# Fitting a helical minibinder to a MazG-like domain

The site poses a problem of mixed chemistry. Its helices and adjoining loops interleave carboxylates, basic side chains and serines with patches of hydrocarbon, so a partner has to cover nonpolar surface without stranding the polar groups beside it. The target is an NTP pyrophosphohydrolase MazG-like domain-containing protein from Alphaproteobacteria, and the binder is a three-helix miniprotein of 77 residues.

Target sequence: MTTAHDPVADFLDAHGLNCRIEERLLDISSELGEVSKEALKSSGYGNRPTVVSDDMAEEIADLLFSVHALAVEAGHSPADLLEKAIRKYERRMADKGDAGSGR

Starting binder: GLPLFILFKMLRVAKTKEAKVKVYRQIIAGMKKAVQNHKDGIKYSSSKEARKVYKAQVKGLKKAIKEYKRKLQEVKS

Backbone model:
């Protein structure tokens, strides 16, 4: 059986950094706040268009890690979850007759 | 400050009352920083929908701060 390795799962296990889901959700909210802060800084706090600075990209990486960690801690593959979400969105766009209720 | 997920580990491995108190204070400070970042999002966003998202984050983080302050006091007593 070919073993699929998740580098985030390996990192969390190697360093004992797995969290309870509630703790991970707090961490995700903190990282989202950092991305928001960098976006506001890049726009001069609303005085110009937002741009993606190097600092913002660094915080996006931290947020990405934190969401991947949530998936791993919930017992799921981040890649599998992303693929599932993309298929769901593609189906929704193709279903022009859907009144907003999933089938 | 250190990311919250690292502080949560430090709390798990802390062996003394004094170490736990120090880490609890760091966790609370980190959550307060996150609250302020989301509050700035509310203040400067022109989107009603975006402000709603930021407000939800502030609400959840404030509840967590209250809970962790309670835990800190229990350790100190």

Every structure and every effect on binding described here is computed, and none is measured. A script chooses the mutations and applies them to the incumbent, the best design so far. Mutated residues are always the binder's, and the residues they contact are the target's.

## Trial 1: K33R, Y44W, A64M

In binder helix 2, Lys33 pairs with Glu34 while sitting near the like-charged Lys37, and Tyr44 lies against Leu40 and Tyr45. Ala64, in helix 3, touches Leu26. With these three mutations, predicted affinity falls.

Trp44 and Met64 keep the old partners, but Arg33 finds no lasting contact. The lost salt bridge is a plausible cause, although either larger neighbor could contribute.

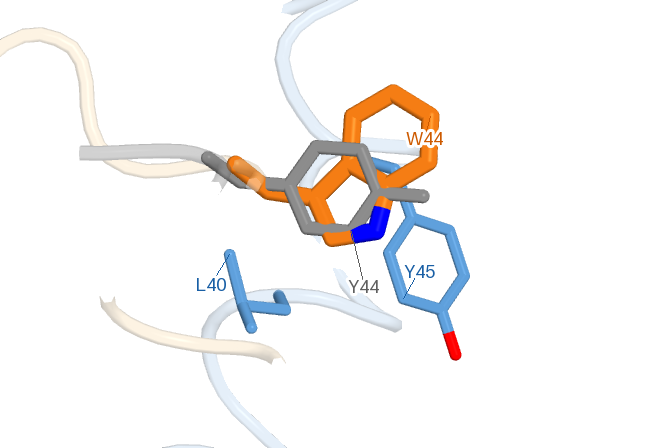
Y44W beside the target's Leu40 and Tyr45, with the old side chain in gray, the new one in orange and target residues in blue. The close-ups each come from a single predicted structure, whose polar contacts are dashed; the discussion ignores those that don't recur across predictions.

## Trial 2: I6M, F8R, K33E

In helix 1, Ile6 grazes Leu17 and Phe8 covers Glu23 and Leu26, while helix 2's Lys33 pairs with Glu34. This variant is predicted to bind more weakly than the incumbent.

Met6 has no stable partner. Arg8 forms salt bridges with Glu23 and Asp27, but leaves Leu26 and approaches Arg24. Glu33 pairs with Lys37 while facing Glu34. The binder's Leu4 also loses its hold on Asp27 and Ser30. Each new ion pair comes with a repulsion, and together they apparently fail to repay the lost packing.

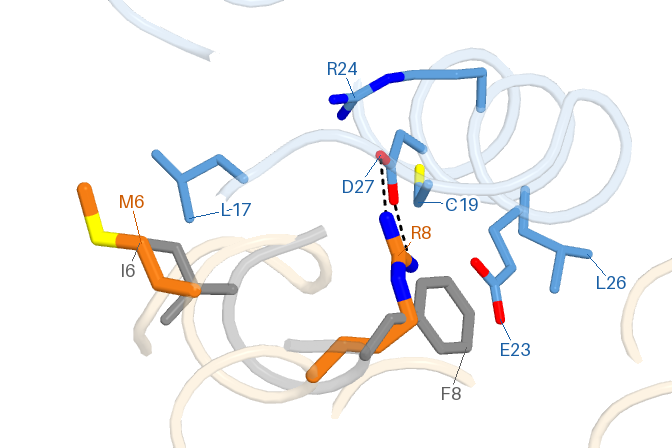
F8R and I6M, with the target's Leu17, Glu23, Arg24, Leu26 and Asp27.

## Trial 3: L4F, I6Y

Leu4 nestles against Leu26, Asp27 and Ser30, and its backbone hydrogen-bonds to Asp27. Ile6 only brushes Leu17. The computed change in binding is a large decrease.

Tyr6 remains peripheral. Phe4 reaches the same three residues, but the backbone bonds from binder positions 4 and 5 to Asp27 both disappear. The binder's Phe5 also leaves Arg24, and its Phe8 leaves Leu26. The extra bulk probably shifts the start of helix 1 out of its seat.

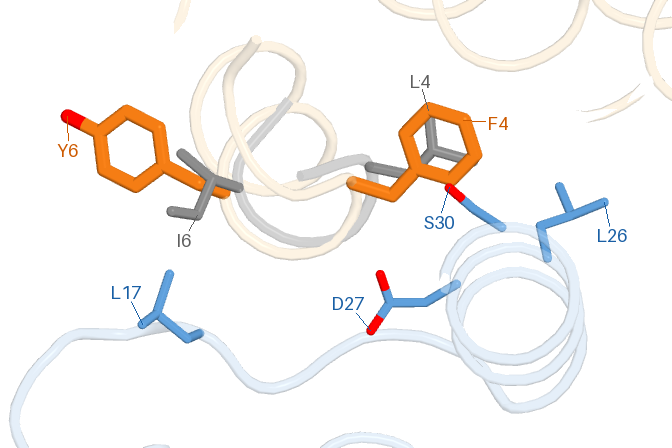
L4F and I6Y, with the target's Leu17, Leu26, Asp27 and Ser30.

## Trial 4: K9E, R12E, Y54E

Lys9 touches Leu17 and hydrogen-bonds to the backbone of His15. Arg12 bonds to the backbone of Gly16 and Asn18 and pairs with Glu23. In helix 3, Tyr54 bonds to Ser36. The modelled effect on binding is unfavorable.

Glu54 keeps the Ser36 bond, but Glu9 merely rests against Gly16 and Leu17, and Glu12 disengages. A carboxylate can neither donate to backbone carbonyls nor pair with Glu23, which likely explains the loss. The bond between the binder's Leu4 and Asp27 goes too.

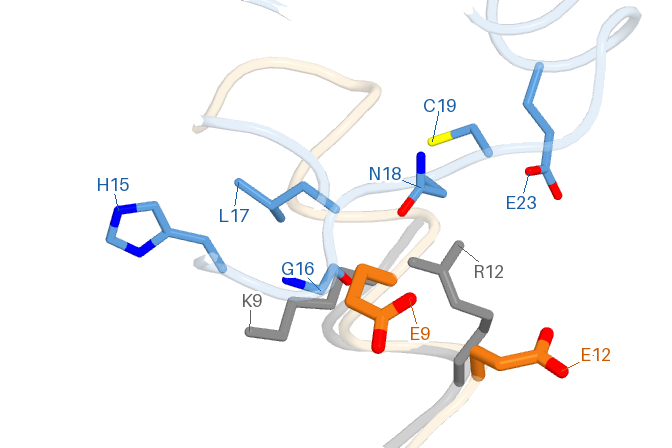
K9E and R12E, with the target's His15 to Cys19 and Glu23.

## Trial 5: M31Y, Y44W

Met31, in helix 2, skims Leu26, and Tyr44 lies against Leu40 and Tyr45. Once both are replaced, the predicted interaction is severely undermined.

No reliable binding arrangement emerges, so contacts cannot explain the result. Trp44 was compatible with a docked complex in trial 1, which casts suspicion on Tyr31 without proving the case.

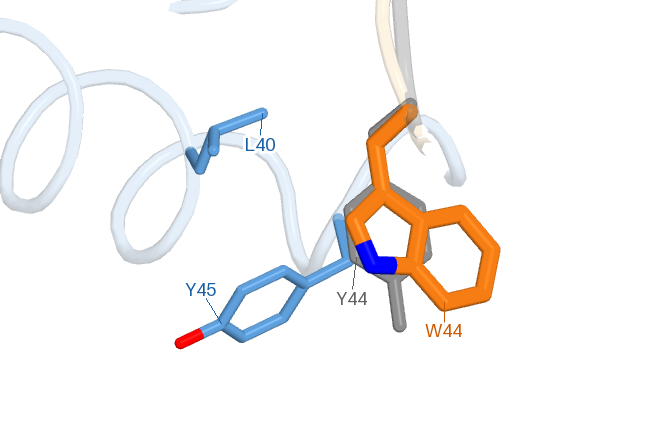
Y44W, with the target's Leu40 and Tyr45.

## Trial 6: P3V, L4F, Y68E

Pro3, just ahead of helix 1, lightly touches Asp27 and Glu31. Leu4 sits against Leu26, Asp27 and Ser30, and helix 3's Tyr68 grazes Glu23 and Leu26. Predicted affinity drops sharply.

The binder cannot be placed with confidence. L4F has now accompanied two large losses, though a glutamate near the target's Glu23 could also be costly.

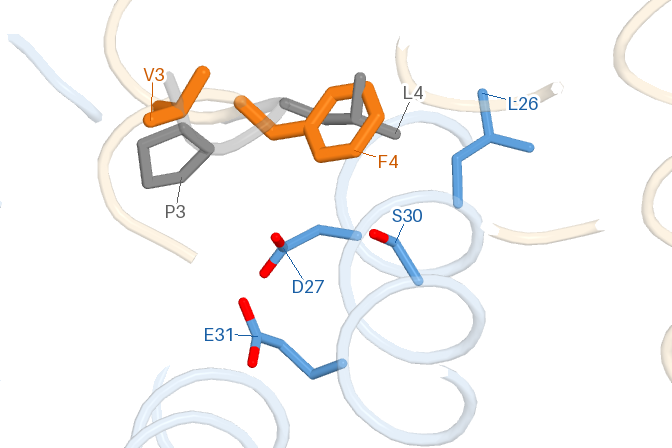
L4F and P3V, with the target's Leu26, Asp27, Ser30 and Glu31.

## Trial 7: F5T, F8N, H38Y

Phe5 lies among Leu17, Arg24, Asp27 and Phe65, with a backbone bond to Asp27. Phe8 covers Glu23 and Leu26. In helix 2, His38 hydrogen-bonds to Ser29 and touches Leu32 and Gly33. The variant is expected to be a far weaker binder.

Its placement is too uncertain to read contacts from. Exchanging both phenylalanines for small polar residues removes much of helix 1's nonpolar face, which may be sufficient explanation. H38Y cannot be judged separately here.

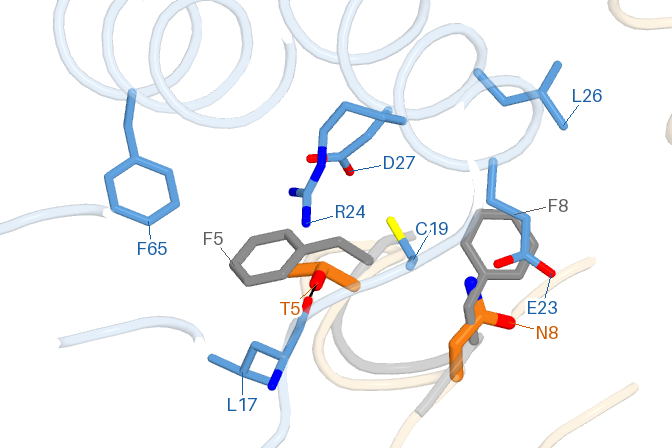
F5T and F8N, with target residues including Leu17, Glu23, Leu26 and Phe65.

## Trial 8: F5Y, F8I, Y54H

Phe5 occupies its pocket between Leu17, Arg24, Asp27 and Phe65, Phe8 covers Glu23 and Leu26, and Tyr54 bonds to Ser36. Computed binding shows essentially no change, so the incumbent stays.

Tyr5 reproduces the phenylalanine's contacts, Ile8 retains only Glu23, and His54 just reaches Ser36. The pocket seems to accept an added hydroxyl, and neither the ring at position 8 nor the Ser36 bond looks indispensable.

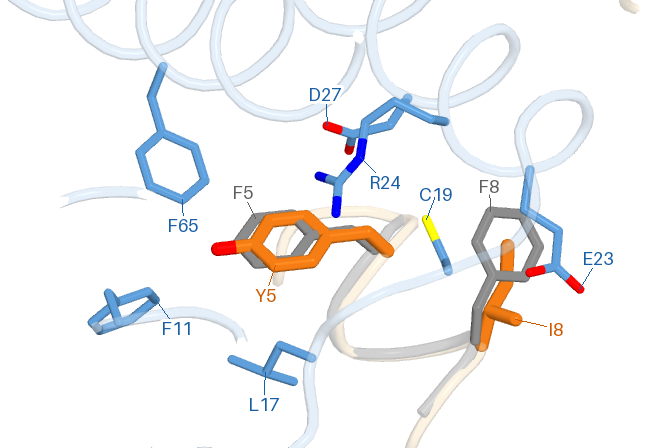
F5Y and F8I, with target residues including Leu17, Glu23, Arg24, Asp27 and Phe65.

## Trial 9: F5V, I6L, Y44W

Phe5 fills the same pocket, Ile6 brushes Leu17, and Tyr44 meets Leu40 and Tyr45. The combination is predicted to be unfavorable for binding.

Leu6 and Trp44 behave much like their predecessors. Val5 keeps Leu17 and the backbone bond but loses its packing with Arg24, Asp27 and Phe65, while the binder's Leu4 loses its Asp27 bond. Valine is probably too short to fill the pocket.

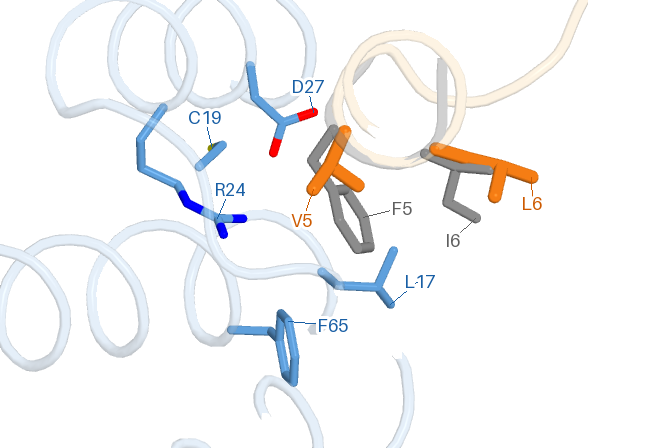
F5V and I6L, with the target's Leu17, Arg24, Asp27 and Phe65.

## Trial 10: A34T, H38Y, V53F

Ala34 touches Ser30, and His38 bonds to Ser29 while lying against Leu32 and Gly33. Val53, in helix 3, has no regular partner. Once these mutations are made, the predicted interaction is strengthened, and the variant becomes the incumbent.

Thr34 stays on Ser30. Tyr38 keeps the Ser29 bonds and adds one to the backbone of Gly33, giving up Leu32, which Phe53 now grazes. The binder's Gln57 and Leu61 loosen from Ser29, and its Tyr44 leaves Leu40. Larger side chains may better cover this stretch of small target residues, but the credit belongs to all three together.

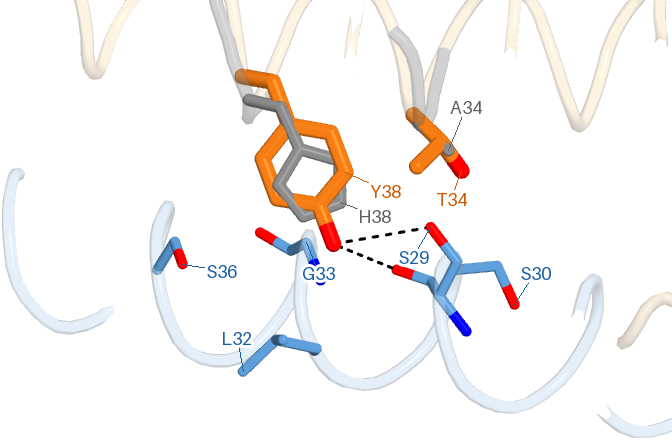
H38Y and A34T, with the target's Ser29, Ser30, Leu32, Gly33 and Ser36.

## Trial 11: L4M, F8M, R12S

Leu4 contacts Leu26, Asp27 and Ser30, and Phe8 now spans Cys19, Glu23 and Leu26. Arg12 holds Glu23 and the backbone of Gly16 and Asn18. Modelled affinity falls steeply.

Met4 loses Ser30, Met8 loses Cys19, and Ser12 makes no persistent contact. The binder's Lys9 switches its bond from His15 to Gly16. Losing the arginine's network is a likely contributor, perhaps compounded by two flexible methionines.

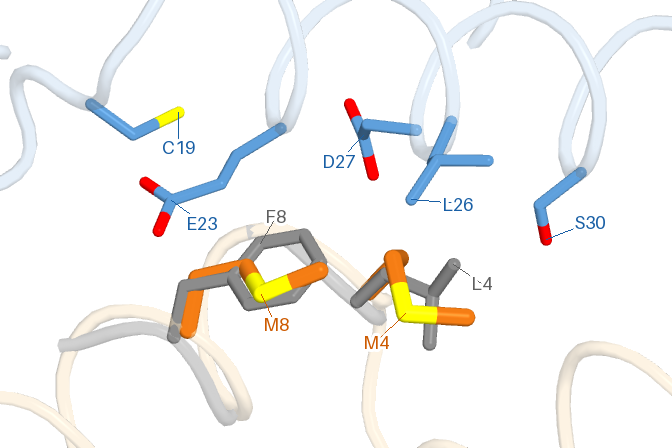
L4M and F8M, with the target's Cys19, Glu23, Leu26, Asp27 and Ser30.

## Trial 12: P3K, Y38H

Pro3 skims Asp27 and Glu31, while Tyr38 bonds to Ser29 and Gly33. This variant is a weaker predicted binder than the incumbent.

Lys3 gains salt bridges with Glu31, Glu59 and Asp62. His38 keeps Ser29 and trades Gly33 for Leu32. On contacts alone this looks attractive, so they do not readily explain the result. Either the larger ring at 38 or the rigidity of proline at 3 may matter more than exposed ion pairs.

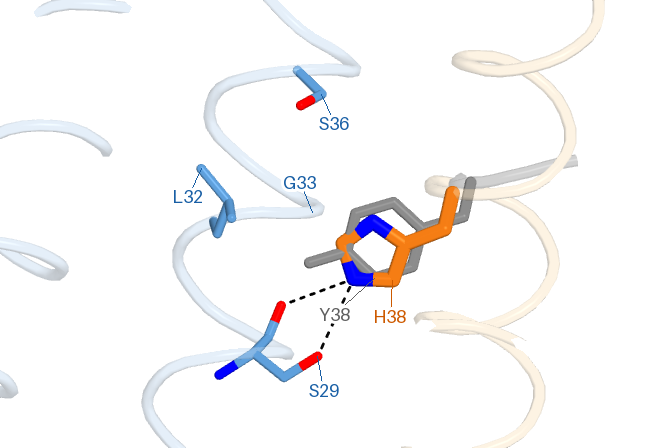
Y38H, with the target's Ser29, Leu32, Gly33 and Ser36.

## Trial 13: F5W, L61F, A64V

Phe5 sits in its pocket. In helix 3, Leu61 lightly touches Leu26 and Ser29, and Ala64 grazes Leu26. The computed result is a large decrease in binding.

Trp5 retains the pocket contacts, and Phe61 and Val64 press more closely on their partners. However, the binder's Phe8 leaves Cys19, and its Lys9 slips from His15 and Leu17 to bond with Gly16. Three simultaneous enlargements may overcrowd the interface.

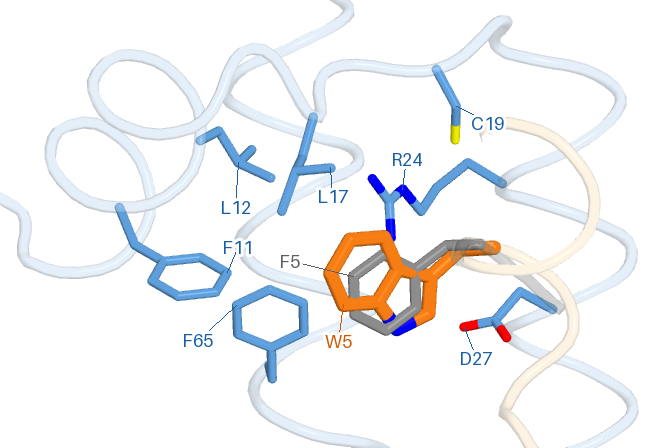
F5W, with target residues including Phe11, Leu12, Leu17, Arg24 and Phe65.

## Trial 14: S46K, E67R

Neither Ser46, in a binder loop, nor Glu67, in helix 3, engages the target consistently. The predicted effect is neutral, and the incumbent is retained.

Lys46 touches the target's Gly46 and bonds to its backbone, while Arg67 brushes Leu26. Such peripheral contacts apparently add little.

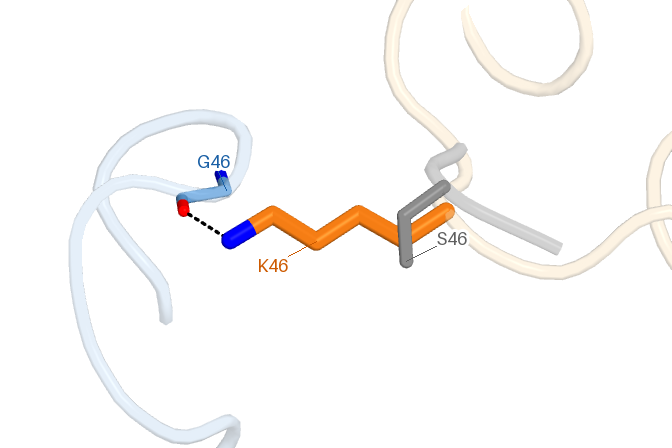
S46K beside the target's Gly46.

## Trial 15: G30V, E67R

Gly30, in helix 2, lacks a regular partner, as does Glu67. With both replaced, the modelled interaction is strengthened, and this design takes over as incumbent.

Val30 just reaches the target's Ser30, and Arg67 again brushes Leu26. The binder's Phe53 settles against Leu32, and its Lys71 no longer lies near the like-charged Arg20. Since E67R was part of a neutral pair, G30V is the likelier contributor, though it is never tested alone. Its contact is slight, so it may act by stiffening the helix or improving the binder's own packing.

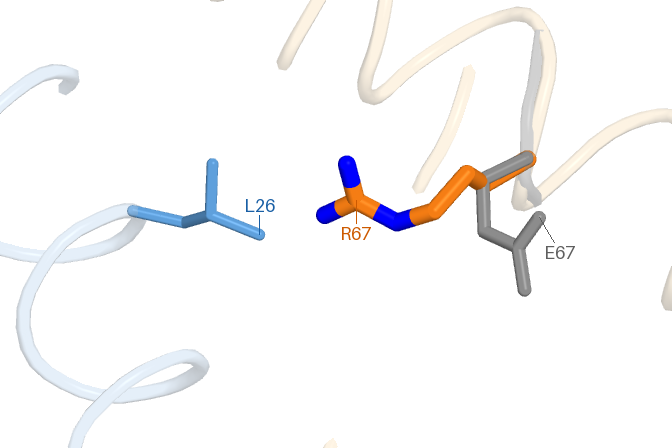
E67R beside the target's Leu26.

## Trial 16: F5Y, Y38F, Y68H

Phe5 holds its pocket, Tyr38 bonds to Ser29 and Gly33, and Tyr68 grazes Glu23 and Leu26. Predicted affinity holds steady, and the mutations are not carried forward.

Tyr5 again matches phenylalanine, and His68 skims only Leu26. Phe38 gives up the hydrogen bonds but lies against Leu32 and Gly33, suggesting that aromatic coverage matters more here than the hydroxyl.

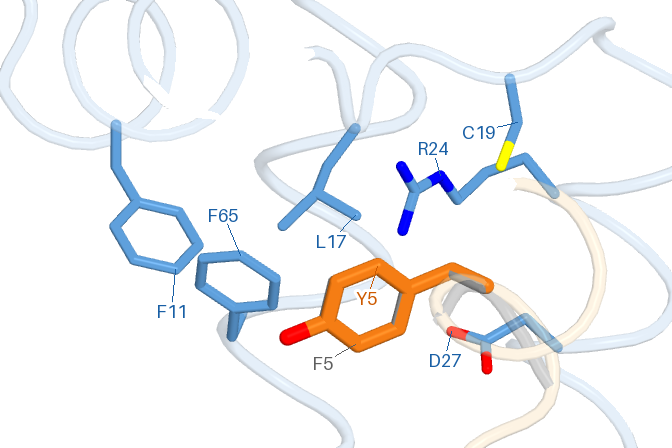
F5Y, with target residues including Leu17, Arg24, Asp27 and Phe65.

## Trial 17: L4K, Y54T

Leu4 rests against Leu26 and Asp27, with its backbone bond to the latter, and Tyr54 bonds to Ser36. The variant is computed to bind far more weakly.

Thr54 loses contact. Lys4 swings toward Ser30 and pairs with Glu31 and Glu34, abandoning Leu26 and Asp27. The binder also loses the bonds from Phe5 to Asp27, Asn37 to Glu34 and Tyr38 to Gly33. Because the Ser36 bond seemed expendable in trial 8, displacement of helix 1 is the more likely cause.

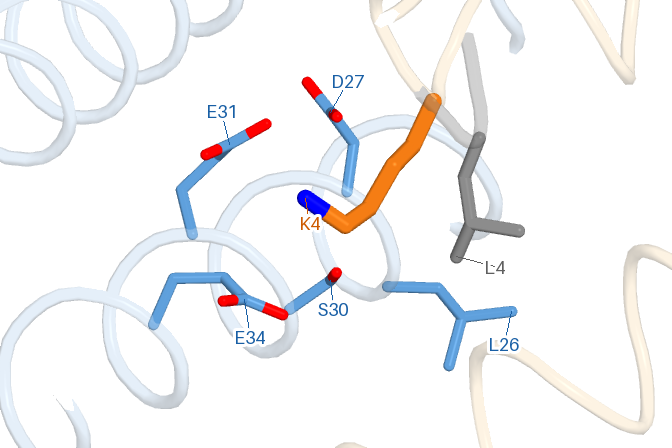
L4K, with the target's Leu26, Asp27, Ser30, Glu31 and Glu34.

## Trial 18: F5G, R67Y

Phe5 contacts Leu17, Arg24, Asp27 and Phe65, while Arg67 brushes Leu26. The predicted change in binding is a decrease.

Gly5 preserves only the backbone bond to Asp27, and Tyr67 has no stable partner. As with valine, the underfilled pocket probably accounts for the loss.

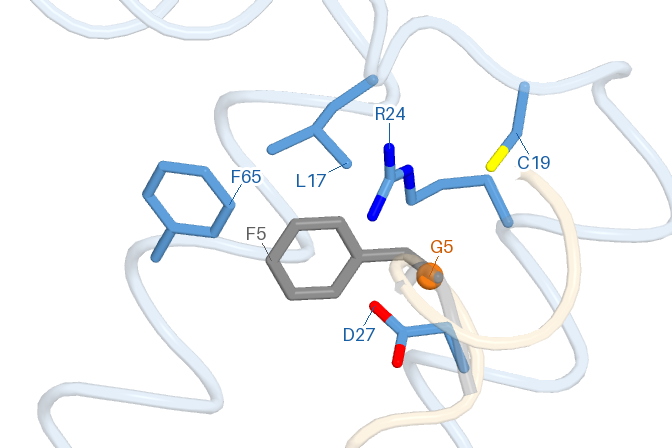
F5G, with the target's Leu17, Cys19, Arg24, Asp27 and Phe65.

## The final design: G30V, A34T, H38Y, V53F, E67R

The best design is that of trial 15, which includes the mutations from trial 10. It is predicted to bind far better than the starting design, with a confidently modelled interface.

Final binder: GLPLFILFKMLRVAKTKEAKVKVYRQIIAVMKKTVQNYKDGIKYSSSKEARKFYKAQVKGLKKAIKRYKRKLQEVKS

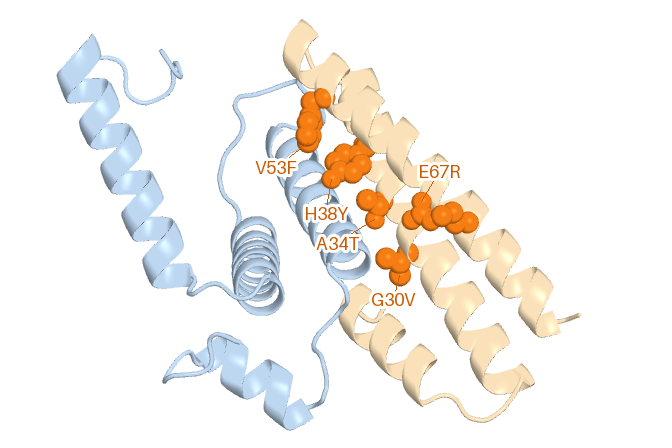
The final complex, with the target in pale blue, the binder in pale orange and side chains that differ from the start as orange spheres.

## What this target wants

The predictions favor an intact helix 1 anchor, with the backbone of binder positions 4 and 5 bonded to the target's Asp27. Leucine is preferred at 4, since phenylalanine, methionine and lysine appear only in large predicted losses, albeit alongside other mutations. Position 5 suits phenylalanine or tyrosine in the pocket of target residues Leu17, Arg24, Asp27 and Phe65. Position 8 favors a substantial hydrophobe over Glu23 and Leu26. Positions 9 and 12 favor long, basic donors for the target's backbone from His15 to Asn18, with Arg12 also pairing with Glu23.

On helix 2, the models favor keeping Lys33 and Asn37 against the target's Glu34, with tyrosine or phenylalanine at 38 over Gly33. The binder's Val30, Thr34 and Phe53 add modest coverage around the target's Ser30 and Leu32, though their individual contributions are unresolved.

The predictions argue against emptying the pocket at position 5, placing acids at 9 and 12, enlarging several side chains at once around the target's Leu26, and trading a seated nonpolar residue for new salt bridges.